# Shaping a minibinder against a DUF2551 protein

The surface covered by this binder centres on one helix of a DUF2551 domain-containing protein from Euryarchaeota. Small and hydrophobic side chains line that helix, with several arginines to one side and short strands to the other. The binder is a helical miniprotein of 93 residues.

Target sequence: MRSPHEIKAVIEGRLRMYLSRDQTGVRHAMLKLFLKIKTLTIAKICELLNRRFKISYHSVAAMVGIIASRIGILHVMKNKEGTHSVYQIKEQYADLVAGIVGAV

Starting binder: DDEEDEEFAEEFIFGIVEAVGNEEASSSSLSPASRRLIRRFRRKYQRLLSRGISDDRRIRRELLREFRREAPRDLRELYRRTKREYRRLWRAQ

Backbone model:
Amino acid sequence: MRSPHEIKAVIEGRLRMYLSRDQTGVRHAMLKLFLKIKTLTIAKICELLNRRFKISYHSVAAMVGIIASRIGILHVMKNKEGTHSVYQIKEQYADLVAGIVGAV
Amino acid sequence: DDEEDEEFAEEFIFGIVEAVGNEEASSSSLSPASRRLIRRFRRKYQRLLSRGISDDRRIRRELLREFRREAPRDLRELYRRTKREYRRLWRAQ
Repeated sequence: MRSPHEIKAVIEGRLRMYLSRDQTGVRHAMLKLFLKIKTLTIAKICELLNRRFKISYHSVAAMVGIIASRIGILHVMKNKEGTHSVYQIKEQYADLVAGIVGAV
Repeated sequence: DDEEDEEFAEEFIFGIVEAVGNEEASSSSLSPASRRLIRRFRRKYQRLLSRGISDDRRIRRELLREFRREAPRDLRELYRRTKREYRRLWRAQ
């Protein structure tokens, strides 16, 4: 099993790689939303990103899926009816994400 | 490059799993065969979430092989449409 320090280092590496390929700024914008808004749905993210980008619901879902599973920085929860997912940045990684997103 | 295309394929698969989990996006437009495949992928996706950070390259390759082998036409069409949008957004001209 990995220590918390080792896990955080892996997450940092994945996050830096994810953002290093963000030529339009859409990946940065997505992560900034998670830093500003405690809980988000894919529908709300789609609404907010479409103020600046032309992006489909399925593309937003794809980005959220990667951030949650491959990067590993999101809590994935259900609403109280159990009908859809809500997403929240894990508290232990919020400062790491803020530092990396701001460095660009 | 080929790494960017592999990254997109993974993003699409995980995105479809998320979209199906949100009843708004998936229930009206995808065939029963596509929904069955996506439910199978969801178990692997939830394993990744519950295990934390692991080497996901092998799991990623497994999901890509299953998708390429089994994706019905409607899911493949959604994949191609989403990939065009991704190229516009991610690989900016």

All structures and effects described here come from computation, not from experiment. Each step makes one or two substitutions in the template, the best design so far, and only an improvement is carried forward. Target residues are labelled as such, and all others belong to the binder.

## The target's central helix

Step 1 is E11D+E23N, both in binder helix 1. E11 forms a salt bridge with target R27 and lies against target A62 and I66, while E23 rests on target T83. Predicted affinity shows no real departure from the template, which stays as it is. D11 still meets target I66 and pairs with target R70, and N23 moves to target H84, apparently an even trade.

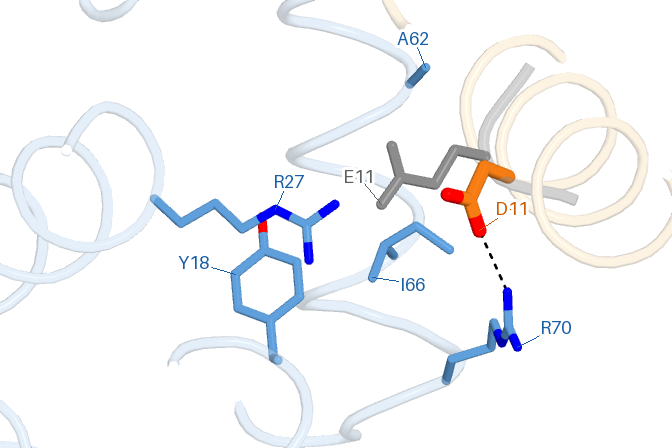
E11D, with the old side chain gray, the new one orange, and target Y18, R27, A62, I66 and R70 blue. These views use one predicted model apiece and draw its polar contacts as dashes; the description keeps to bonds found in a majority of the models.

Step 2, E11G, removes the side chain that reaches target R27, A62 and I66. Summed up briefly, the prediction is far better, and this variant becomes the template. The binder shifts, with G11 just brushing target A61, A62, G65 and I66. E7 now meets target I66, F8 target A62, and F14 target Y87. Glycine probably lets the helices nestle together where either acid gets in the way.

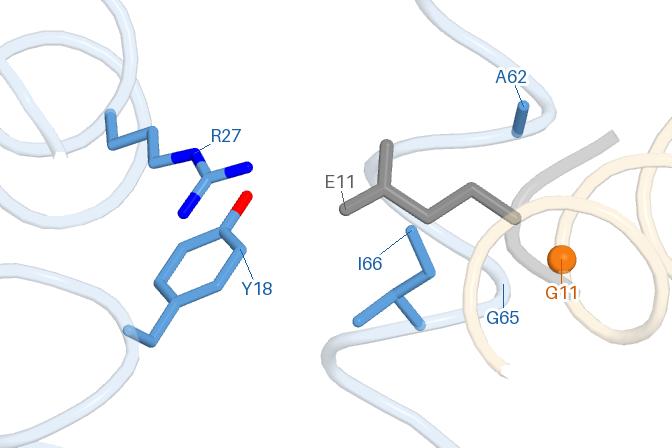
E11G opposite target Y18, R27, A62, G65 and I66.

## The flanking loop and strands

Step 3, R91L, changes a residue in the binder's tail that only grazes target Q23 and T24. It renders the binder less potent in the model and is dropped. L91 keeps a faint contact with target Q23, and the contacts do not explain the loss.

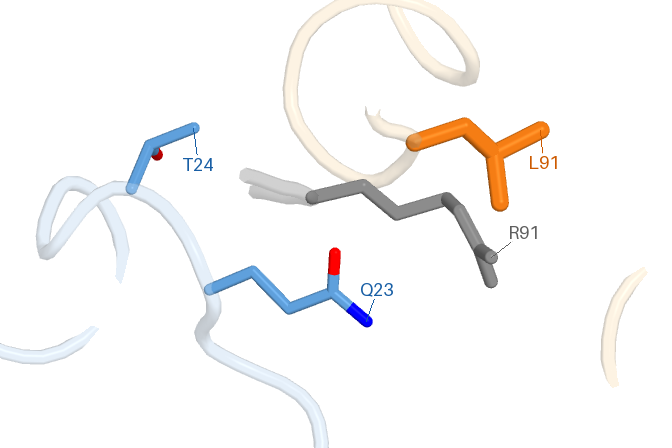
R91L beside target Q23 and T24.

Step 4, E18A, trims a helix 1 glutamate that hydrogen-bonds to target S85 and Y87 on a strand. Computed affinity is about level with the template, so E18 stays. Alanine hardly reaches either residue, suggesting that the glutamate's bonds bring little net benefit.

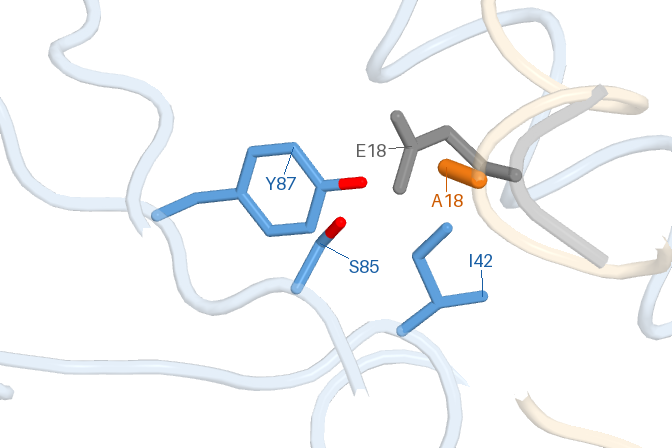
E18A near target I42, S85 and Y87.

Step 5, E18F, replaces the same partner of target S85 and Y87 with an aromatic ring. In a word, the prediction is better, and F18 joins G11 in the template. Its backbone hydrogen-bonds to target S85, while F14 gains contact with target S69 and V76, and E4 with target R21. The benefit may come from how the whole helix settles.

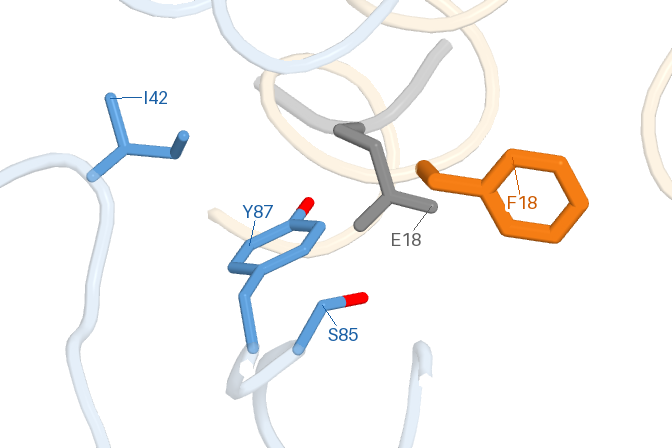
E18F near target I42, S85 and Y87.

## The face of binder helix 1

Step 6, F14S, removes a ring that lies across target G65, A68, S69 and V76. This leaves the binder with weaker predicted binding, and F14 stays. Serine reaches only target G65, and R60 loses its hydrogen bond to the backbone of target S69. Serine is probably too small to cover this shallow patch.

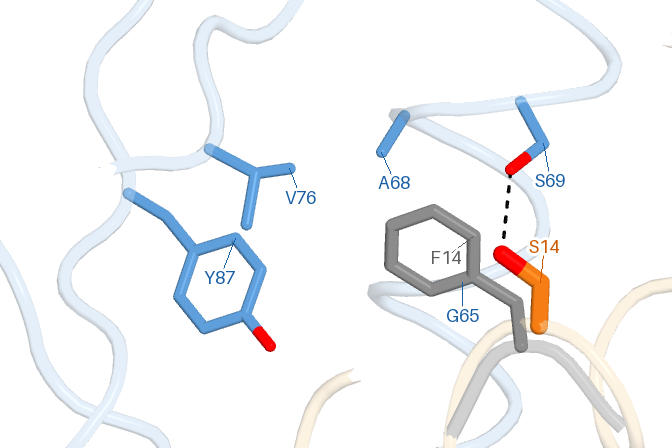
F14S over target G65, A68, S69, V76 and Y87.

Step 7, E7I, alters a glutamate resting against target I66 and R70. Modelled affinity barely departs from the template, which is kept. Isoleucine touches the same two residues, so packing may matter more here than charge.

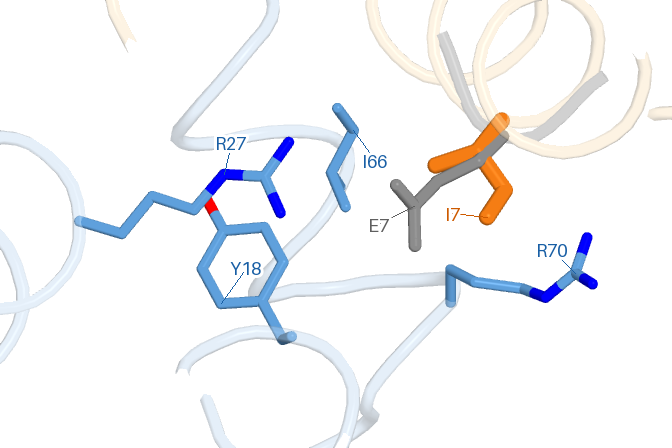
E7I among target Y18, R27, I66 and R70.

Step 8, F8I, exchanges the ring on target A62 for a branched side chain. The computed verdict is far worse, and F8 stays. I8 finds no stable contact, E4 loses its salt bridge to target R21, and F18 its backbone bond to target S85. Hydrophobicity alone seems insufficient without the ring's reach and shape.

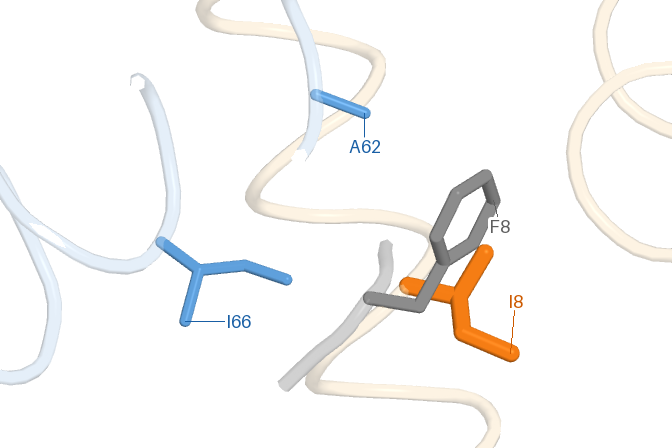
F8I facing target A62 and I66.

## The rim of the interface

Step 9, L89Y, changes a helix 4 leucine that leans on target I55 and bonds through its backbone to target T24. It makes the binder less potent by prediction and is set aside. Tyrosine keeps the backbone bond but loses target I55, and W90 leaves target R21 for target V26 and M63. The larger ring probably disturbs the local fit.

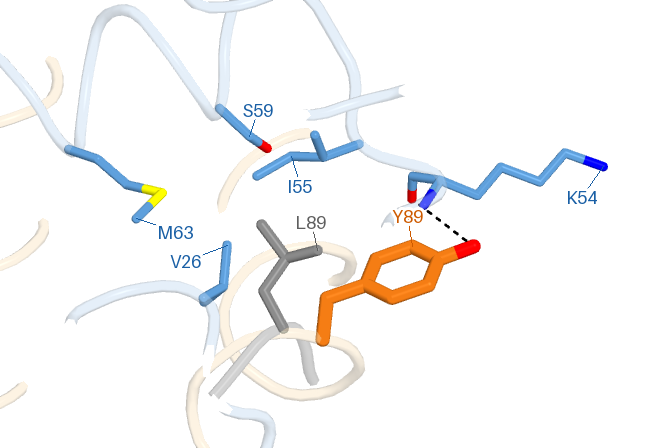
L89Y among target V26, K54, I55, S59 and M63.

Step 10, E23V, replaces a glutamate that in this template lies against target Y57 and hydrogen-bonds to it. Expected affinity is essentially unchanged, and so E23 stays. Valine makes no lasting contact, but the backbone of A19 picks up a bond to target Y57, which may compensate.

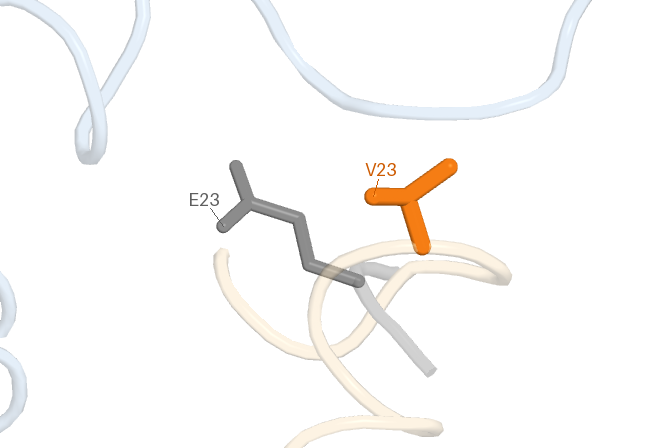
E23V, with the old binder laid onto the new pose and no target residue close enough to be drawn.

Step 11, E4H, changes an acid near the start of helix 1 that sits against target R21 in a salt bridge. In short, the prediction is far worse, and E4 stays. Histidine still touches and hydrogen-bonds to target R21, but the charge pair is gone, as are distant contacts made by F14, F18 and W90. The salt bridge likely helps hold the whole binder in place.

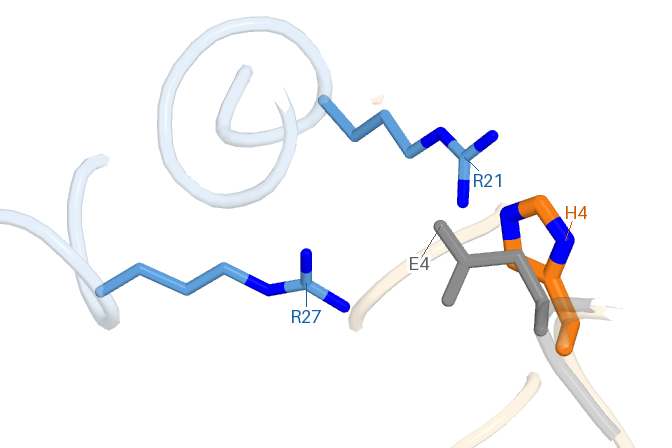
E4H beside target R21 and R27.

## Along the target's central helix

Step 12, F14H, puts a polar ring in place of the one covering target G65, A68, S69 and V76. The modelled binder is neither more nor less potent, and F14 stays. Histidine lies on target G65 and hydrogen-bonds to target Y87. Unlike serine, it offers a flat face and a new bond, which may offset the lost packing.

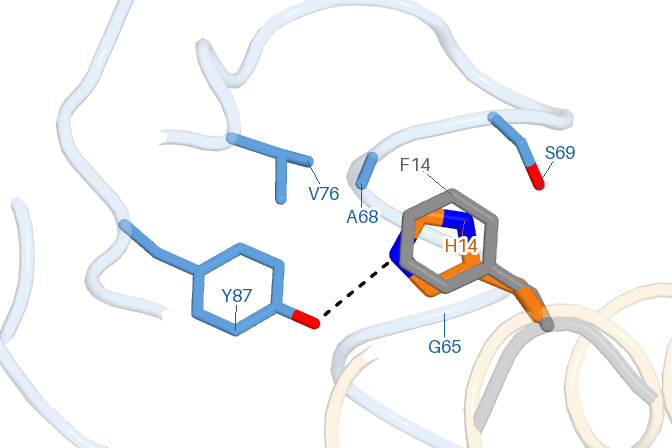
F14H over target G65, A68, S69, V76 and Y87.

Step 13, F8Q, swaps the ring against target A62 for a flexible amide. The prediction comes out far worse, and the substitution is discarded. Glutamine only skims target I66, while E4, T82 and W90 each lose a contact. Taken with F8I, this suggests that the ring props up more of the interface than it touches.

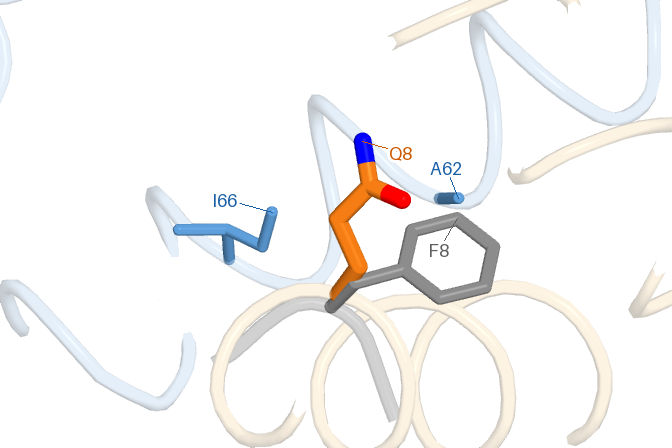
F8Q facing target A62 and I66.

Step 14, E85F, replaces a helix 4 glutamate that sits against target S56 and hydrogen-bonds to its backbone, its side chain and target S59. The binder becomes far less potent in the model, so E85 stays. Phenylalanine scarcely meets either serine, and W90 loses its backbone bonds to target Q23 and T24. Glutamate probably caps the start of the target helix, which a nonpolar ring cannot do.

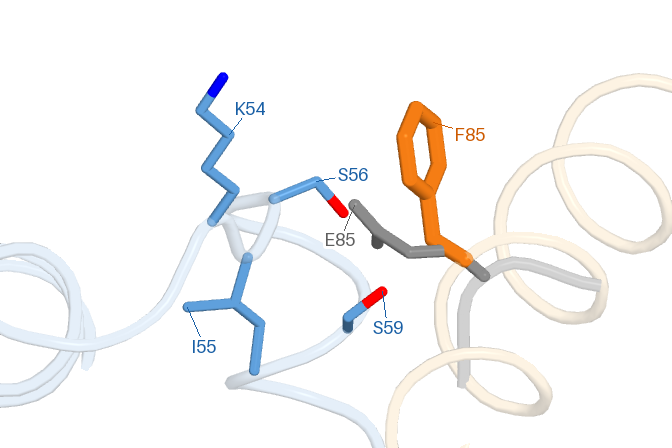
E85F beside target K54, I55, S56 and S59.

Step 15 is E6Y+F14L. E6 lightly brushes target R70, while F14 spans target G65, A68, S69 and V76. Predicted affinity declines steeply from the template, and neither substitution is kept. Y6 has no stable partner, L14 only grazes target S69, and E10 loses its salt bridge to target R70. Loss of the ring at 14 is a plausible cause, but the two effects cannot be separated.

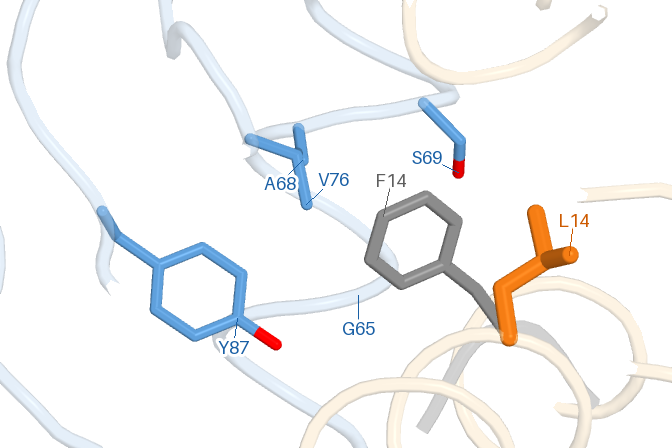
F14L over target G65, A68, S69, V76 and Y87.

Step 16, R60S, shortens a helix 3 arginine that rests on target S69 and bonds to its backbone. The word for this prediction is neutral, and R60 stays. Serine hardly reaches target S69, but new salt bridges from E3 to target R21 and from E7 to target R70 may make up the difference.

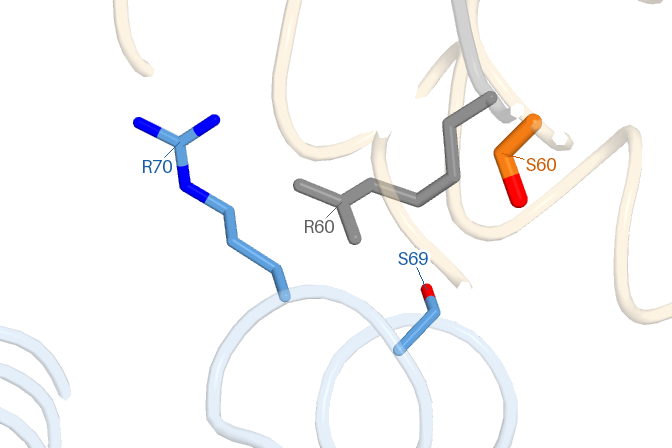
R60S next to target S69 and R70.

Step 17, E85Q, takes the charge off the residue bonded to target S56 and S59. It renders the binder less potent by computation and is not retained. Glutamine keeps those hydrogen bonds and also touches target I55. The charge itself therefore seems to count, as would suit the partly positive amino end of a helix.

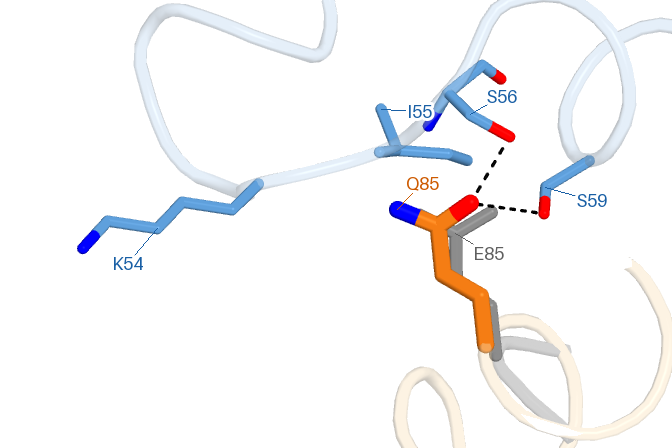
E85Q beside target K54, I55, S56 and S59.

## The binder's tail and the target's strands

Step 18, R91H, alters the tail arginine that skims target Q23 and T24. Modelled affinity falls below the template, and R91 stays. Histidine makes no steady contact, E4 parts from target R21, and W90 loses its backbone bond to target Q23. Both replacements at 91 remove a positive charge, but the contacts do not show why that would matter.

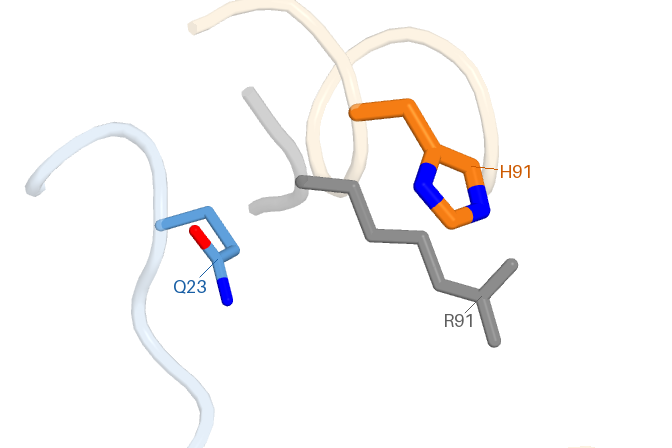
R91H beside target Q23.

Step 19 is F18T+E23W. F18 bonds through its backbone to target S85, and E23 touches and hydrogen-bonds to target Y57. In a word, the prediction is better, and the pair enters the template. T18 keeps the backbone bond, fits against target V76 and Y87, and hydrogen-bonds to that tyrosine, while W23 lies on target Y57. Elsewhere, F12 gains contact with target A62, L49 with target V76, and S54 with the backbone of target A68. Threonine's methyl and hydroxyl plausibly suit the partly polar strand surface, and tryptophan its aromatic neighbour, but neither can be credited alone.

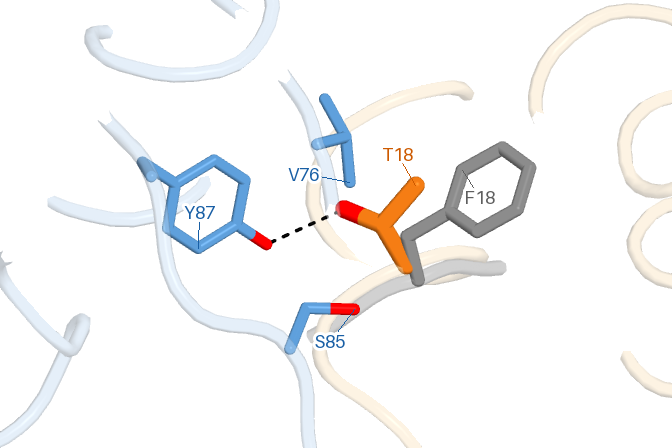
F18T against target V76, S85 and Y87.

## The whole interface

The best design carries E11G+E18T+E23W relative to the start and is predicted to bind far better, with a confidently modelled interface.

Final binder: DDEEDEEFAEGFIFGIVTAVGNWEASSSSLSPASRRLIRRFRRKYQRLLSRGISDDRRIRRELLREFRREAPRDLRELYRRTKREYRRLWRAQ

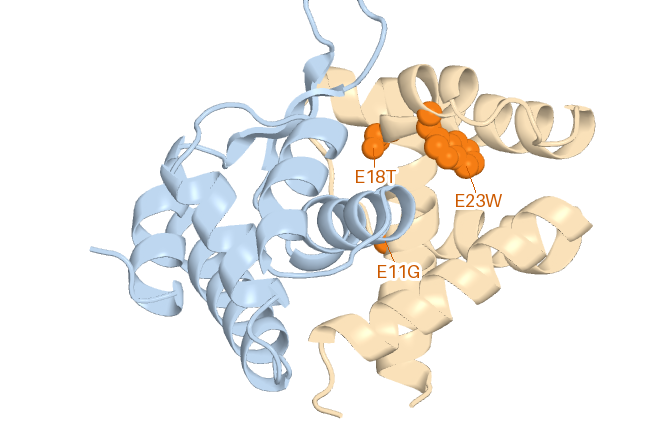
The final complex, with the target pale blue, the binder pale orange, and side chains that differ from the start as orange spheres.

The predictions favor a binder whose helix 1 lies close against the target's central helix, with glycine at 11 between phenylalanine at 8 and a flat ring at 14, either phenylalanine or histidine. They also favor glutamate at 4, facing target R21 and R27, and at 85, bonding to target S56 and S59. Around the edge, they prefer threonine at 18 together with tryptophan at 23, leucine at 89 against target I55, and, for unclear reasons, arginine at 91. Positions 7 and 60 tolerate the substitutions tried.

The choices to avoid, by the same predictions, are an acid at 11, loss of the ring at 8 or 14, loss of the negative charge at 4 or 85, and the bulk of tyrosine at 89.